The target is bacterial D-aminoacyl-tRNA deacylase.

Target sequence: MVALVQRVSEAAVEIDGAPVGAIEHGLLILLGVHEDDTRTESAWCAEKCARLRVFPDADGKMDESLLDTGGDALVVPQFTLYGDTSVGNRPSFTEAAPPDRADRLYEHFVRELEGHLGQDVPTGEFGAMMDVRLTNDGPVTLWVERRADE

Starting nanobody, numbered sequentially along the chain: QVQLQESGGGLVQAGGSLRLSCTTSGFTFRPNILSWFRQAPGEEREFVGAIVASLGLTDYADSVKGRFTISRDNAKNTFYLQMNSLKTEDTAVYYCAKNRRVADLSLAESYEYWGQGTQVTVSS

Modelled complex:
């Protein structure tokens, strides 16, 4: 499972010209589900995202997490994070999980993250064409990945 | 203390215009996400519109689209609802509502903070 994490001053997801989810300060999380993923990888990634120390402390050092600040998260499904571009210029997505399984593990990730944060987590819509708008605050962008053993 | 306060309500003739204000205070970060709802007597609260101000994103109920506009002031602590071409059907108490995170901008349940409301009455 891959979470591409961006620190944001605001973010929103728009479908058909209408915003369907939004946050102020927090993390935008683009989530890709691998074909080998289980609830173990999903739970690990959700906890990691909650505990990432990427927000400034009183001295301006990146030492605070979403848990420490009580900040918000916006989670958007993004299977194209598993795009393989090593052969030719057209990406292949063979390592991404099938849609039904990806949707279930995406929902599991959101529930796990809500459990850690103790608050609702706005999402995009799985399978929809979405416009994702954000202001990256920093910039700060991190690749959080967990693969099944073996 | 987090507070929202509406102002600018009143009596106006059909076809007229009115601007409501929602002053925000007590938030840690400048407010960016805000919605307007309205409630006519005996009705449930109805979504009017929402804004994500710094991203320039707005959404409006079909009944007000093209007539109402939401904006934020330069000081970023006051939001406006500009209401043009008012109809008698627009008569209601208008509320501003806010949260730092919103899963559905059109649902009242998405909002933690509410103003006390301001009455708008449109006469024929």

All structures and binding effects described here are computed predictions, not experimental measurements.

What happens when p.Asn32Gly removes a side chain from the binder's CDR1?

Predicted affinity falls sharply, and the starting design remains the current lead. Asn32 rests against target Glu24 and makes a backbone hydrogen bond to it. Glycine keeps the bond but loses the packing, and a new contact between binder Leu55 and target Ala12 does not compensate. Glycine's flexibility may also loosen the loop.

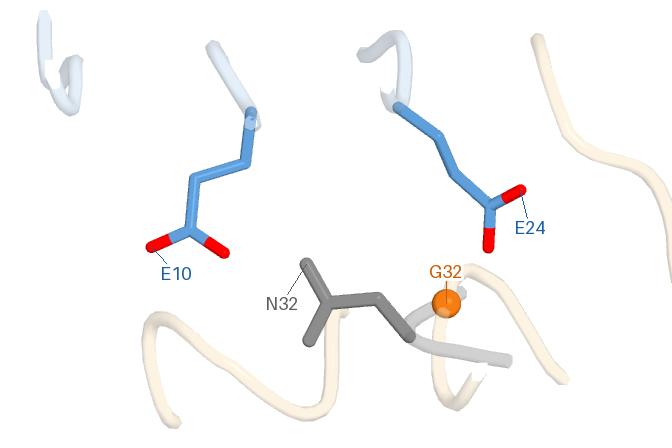
The p.Asn32Gly site with target Glu10 and Glu24; close-ups show the old side chain in gray, the new one in orange and target residues in blue. The close-ups each come from a single predicted structure, whose polar contacts are dashed; the text counts only contacts that most of the models share.

How does an aromatic ring fare at the same position, with p.Asn32Phe?

This substitution is predicted to impair binding and is dropped. Phenylalanine retains both the backbone hydrogen bond and the packing with target Glu24, so the contacts do not explain the decline. A large hydrophobic ring may be a poor match for these acidic surroundings.

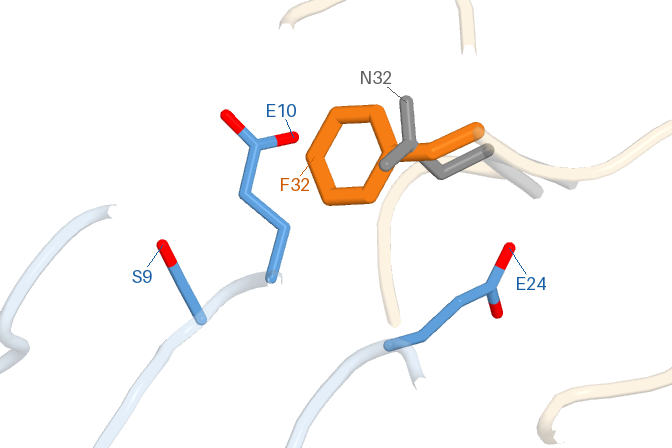
The p.Asn32Phe substitution beside target Ser9, Glu10 and Glu24.

What if p.Asn32Gln keeps the amide and lengthens the side chain?

The trial is computed to be strongly unfavorable. Glutamine adds only a methylene group, yet the variant cannot be placed reliably on the target, leaving the fate of the contacts with target Glu24 unknown. Having an amide is evidently not enough, and Asn32 stays.

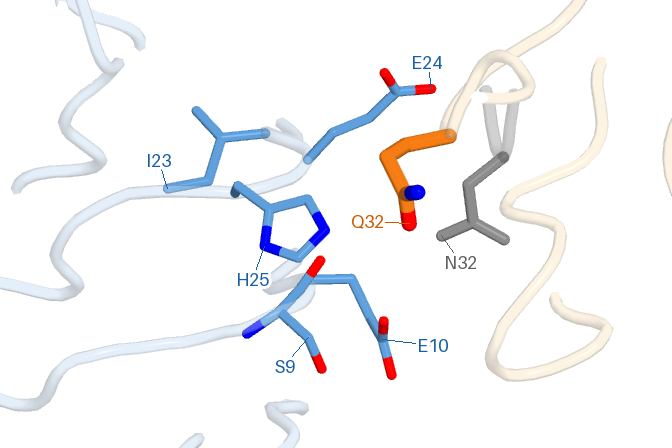
The p.Asn32Gln variant laid onto the earlier design's pose, with target Ser9, Glu10, Ile23, Glu24 and His25.

Does adding a hydroxyl in CDR1, through p.Phe29Tyr, make a difference?

It is predicted to be harmless but brings no clear gain, so the current lead keeps Phe29. Either ring lies against His25 in a target loop. The shared aromatic surface probably does the work, since the hydroxyl finds no new partner.

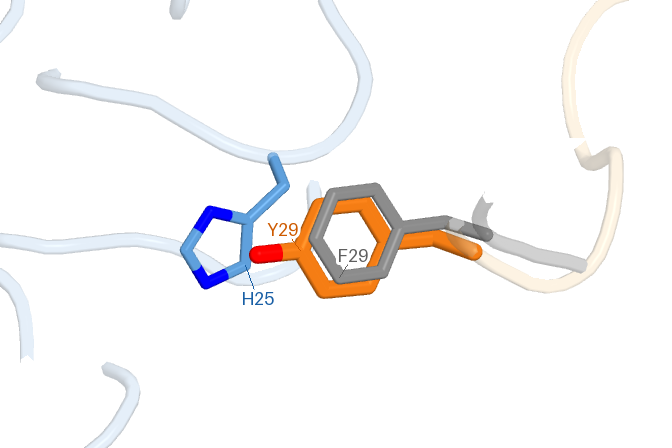
The p.Phe29Tyr substitution next to target His25.

What does p.Leu105Asp do in the binder's CDR3?

It is predicted to be very harmful and is discarded. Leu105 covers Pro19 and Val20 on a target strand, whereas aspartate holds no lasting contact with the target. In CDR2, binder Leu55 loses target Ala11, and binder Leu57 trades target Arg133 for Pro19. A short, charged side chain seems ill suited to the nonpolar patch that leucine covers.

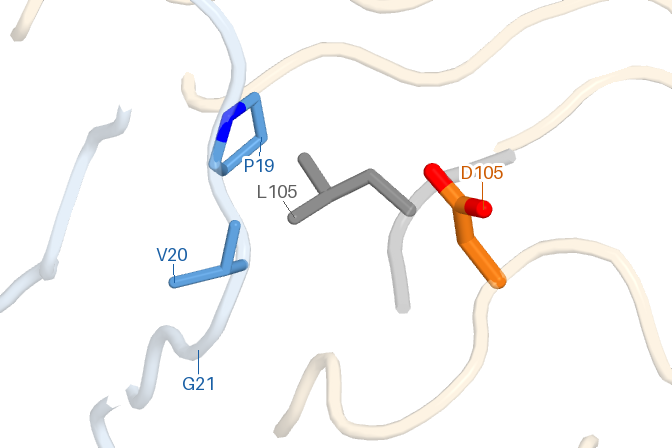
The p.Leu105Asp substitution with target Pro19, Val20 and Gly21.

How does a positive charge in CDR1, from p.Asn32Arg, affect the design?

Predicted affinity falls, leaving the current lead unchanged. Arginine preserves asparagine's contacts with target Glu24, adds a hydrogen bond to target Ser9, and lies against target Glu10 in a salt bridge. Binder Leu55 also reaches target Leu134. These gains do not account for the result; perhaps ordering and desolvating the long side chain costs more than they return.

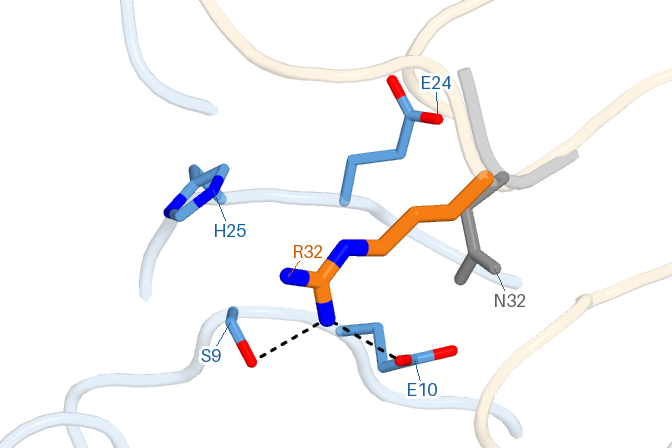
The p.Asn32Arg substitution among target Ser9, Glu10, Glu24 and His25.

What follows when p.Arg100Tyr exchanges a CDR3 charge for a ring?

The substitution is predicted to improve binding, and this variant becomes the current lead. Arg100 contacts target Asp72, forms a salt bridge with it and donates a hydrogen bond to the backbone of target Gly70. Tyrosine gives these up, keeping only the main-chain hydrogen bond with target Glu24. Elsewhere, binder Leu57 gains contact with target Pro19, while binder Arg101 loses its bond to the backbone of target Asp120.

The contacts offer no clear reason for the improvement. One possibility is that Arg101, which also pairs with target Asp72, makes a second arginine dispensable.

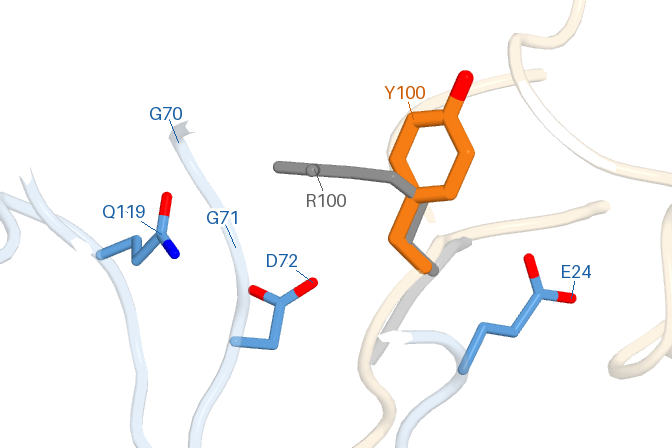
The p.Arg100Tyr substitution with target Glu24, Gly70, Gly71, Asp72 and Gln119.

With Tyr100 carried forward, what is the effect of p.Asn99His next door?

It is computed to be highly unfavorable, so Asn99 is retained. Both residues only graze target Glu24, which leaves the loss unexplained by direct contacts. Asparagine may help shape CDR3 in a way that the bulkier imidazole cannot.

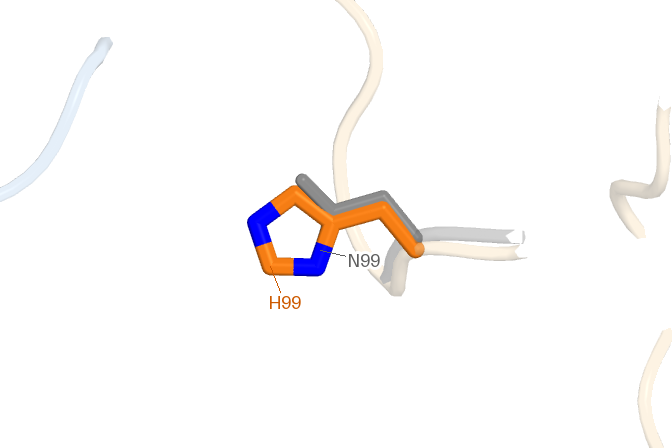
The p.Asn99His substitution, with no target residue near enough to be drawn.

How does the binder's CDR2 respond to p.Ser54Val?

Predicted affinity falls steeply, and the substitution is set aside. In the current lead, Ser54 forms a hydrogen bond with Glu10 on a target strand. Valine touches that glutamate but has no hydroxyl to offer, probably leaving the carboxylate beside a nonpolar group and short of a partner.

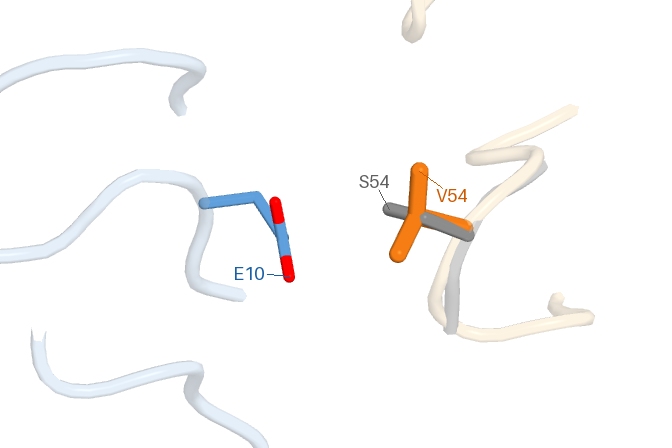
The p.Ser54Val substitution beside target Glu10.

What comes of p.Lys98Tyr, near the start of CDR3?

It is predicted to impair binding severely, and the current lead keeps its lysine. Lys98 forms a salt bridge with target Glu24, which neutral tyrosine cannot reproduce. The variant has no dependable modelled arrangement on the target, so the lost charge pair is a plausible cause but an uncertain one.

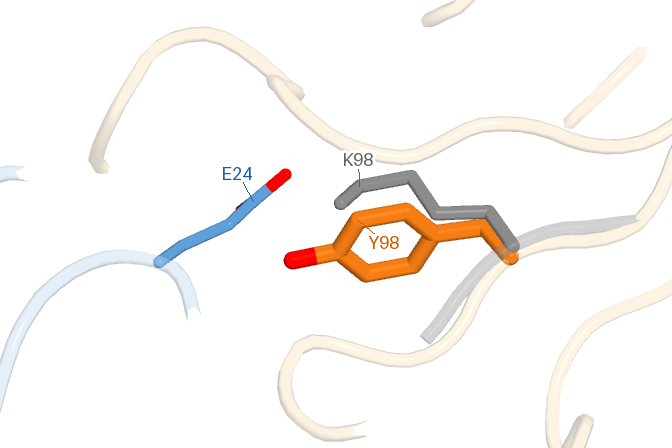
The p.Lys98Tyr variant superimposed on the earlier design's pose, with target Glu24.

What if p.Leu57Gln places a polar side chain in CDR2?

The trial comes out as strongly unfavorable in the predictions, and Leu57 stays. Leucine sits against target Pro19 and Arg133. Glutamine keeps Arg133 and gains both packing and a hydrogen bond with target Glu14, but leaves Pro19. Nonpolar contact with the proline may be worth more than a hydrogen bond that must compete with water.

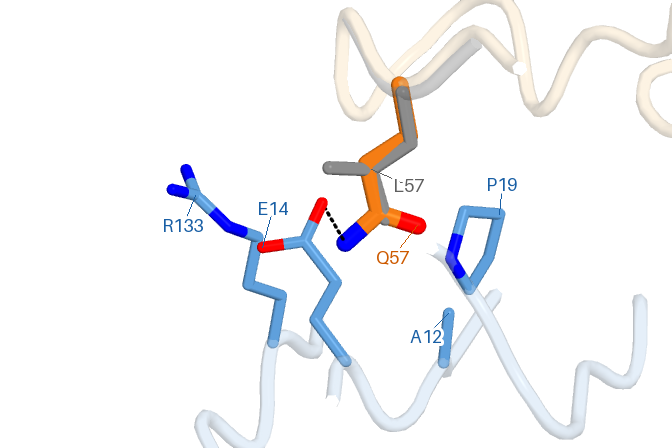
The p.Leu57Gln substitution with target Ala12, Glu14, Pro19 and Arg133.

How does p.Asn32His compare with the current lead?

This CDR1 substitution is predicted to be very harmful and is not kept. Histidine maintains the packing and backbone bond with target Glu24, and also touches and hydrogen-bonds to target Glu10, so no missing contact explains the outcome. With glycine, phenylalanine, glutamine and arginine also faring worse, asparagine's particular size and geometry may be what supports this loop.

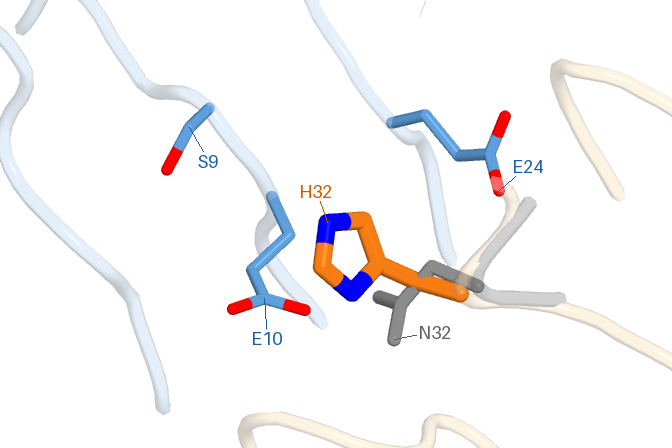
The p.Asn32His substitution near target Ser9, Glu10 and Glu24.

What happens when p.Ser54Lys brings a positive charge to CDR2?

Predicted affinity falls, and serine is retained. Lysine lies alongside target Glu10 without forming a salt bridge or replacing serine's hydrogen bond, although binder Leu55 picks up target Ala12. Together with the valine trial, this suggests that a well-placed hydrogen bond matters more here than contact or opposite charge alone.

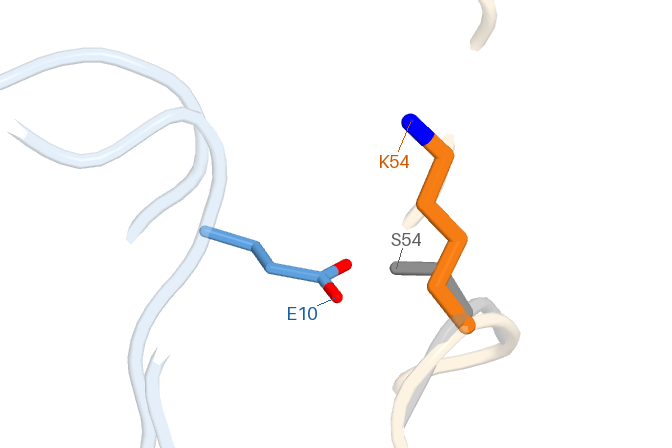
The p.Ser54Lys substitution next to target Glu10.

Does p.Thr58Val, which swaps a hydroxyl for a methyl in CDR2, matter?

Predicted affinity is essentially unchanged, and the current lead keeps Thr58. Threonine and valine are similar in shape, and each only brushes target Gly17 and Pro19. The hydroxyl appears to contribute little at this edge of the interface.

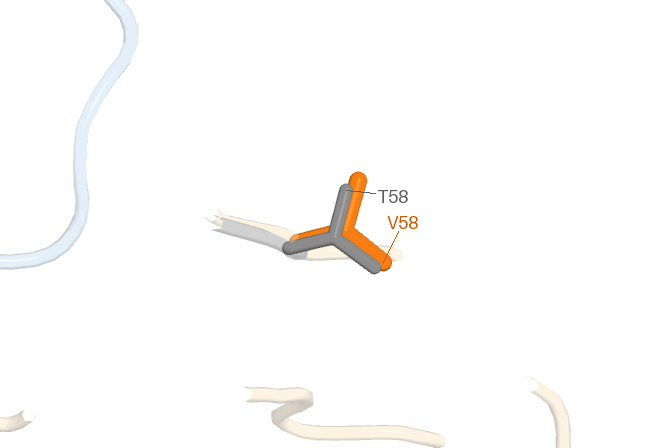
The p.Thr58Val substitution, with no target residue within drawing distance.

What does an aromatic side chain do in CDR3, with p.Leu105Phe?

Predicted affinity rises greatly, and the variant becomes the current lead. Leu105 contacts target Pro19, Val20 and Gly21; phenylalanine covers the same stretch and extends to Ala22. Binder Leu57 also gains target Glu14, and binder Asp59 gains target Ala18. The broad ring probably fits this run of small, nonpolar residues more fully, in keeping with the large predicted loss for aspartate.

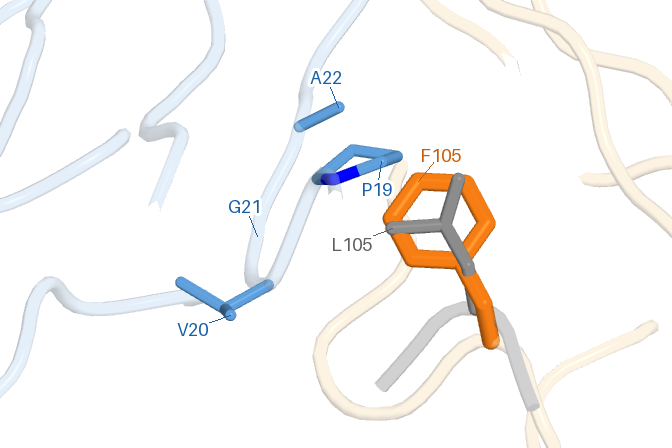
The p.Leu105Phe substitution with target Pro19, Val20, Gly21 and Ala22.

Which design comes out best overall?

The nanobody carrying p.Arg100Tyr/p.Leu105Phe does. It is predicted to bind far better than the starting design, and its interface is modelled with confidence.

Final sequence: QVQLQESGGGLVQAGGSLRLSCTTSGFTFRPNILSWFRQAPGEEREFVGAIVASLGLTDYADSVKGRFTISRDNAKNTFYLQMNSLKTEDTAVYYCAKNYRVADFSLAESYEYWGQGTQVTVSS

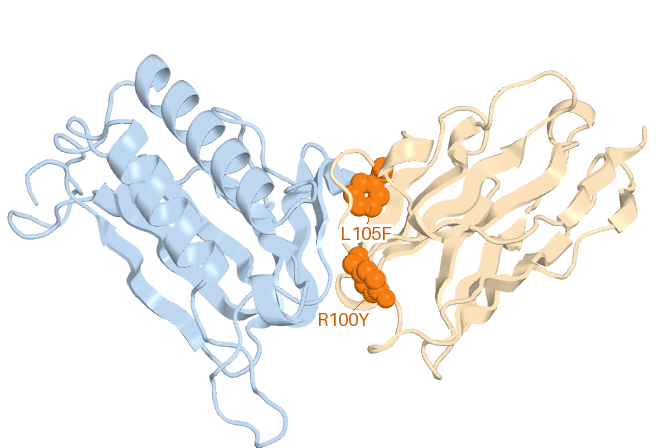
The whole final complex, with the target in pale blue, the binder in pale orange and the side chains of p.Arg100Tyr/p.Leu105Phe as orange spheres.

What does this target want from a binder?

The predictions favor nonpolar cover for the target strand from Pro19 to Ala22, supplied by an aromatic ring at binder position 105 and leucine at 57. Around target Glu24, they favor positively charged Lys98 and compact Asn32, while target Glu10 is best served by the small hydroxyl-bearing side chain of binder Ser54. At binder position 100, tyrosine is preferred to arginine, with the main-chain bond to target Glu24 preserved. Binder Ile33, Leu55, Arg101 and Val102 also carry the modelled interface, though no trial tests them.

Binder position 29 accepts phenylalanine or tyrosine, and 58 accepts threonine or valine. The predictions argue against aspartate at 105, glutamine at 57, tyrosine at 98, histidine at 99, and every tested replacement of Asn32 or Ser54. They favor extending the nonpolar fit while preserving those small polar residues, over adding hydrogen bonds or salt bridges for their own sake.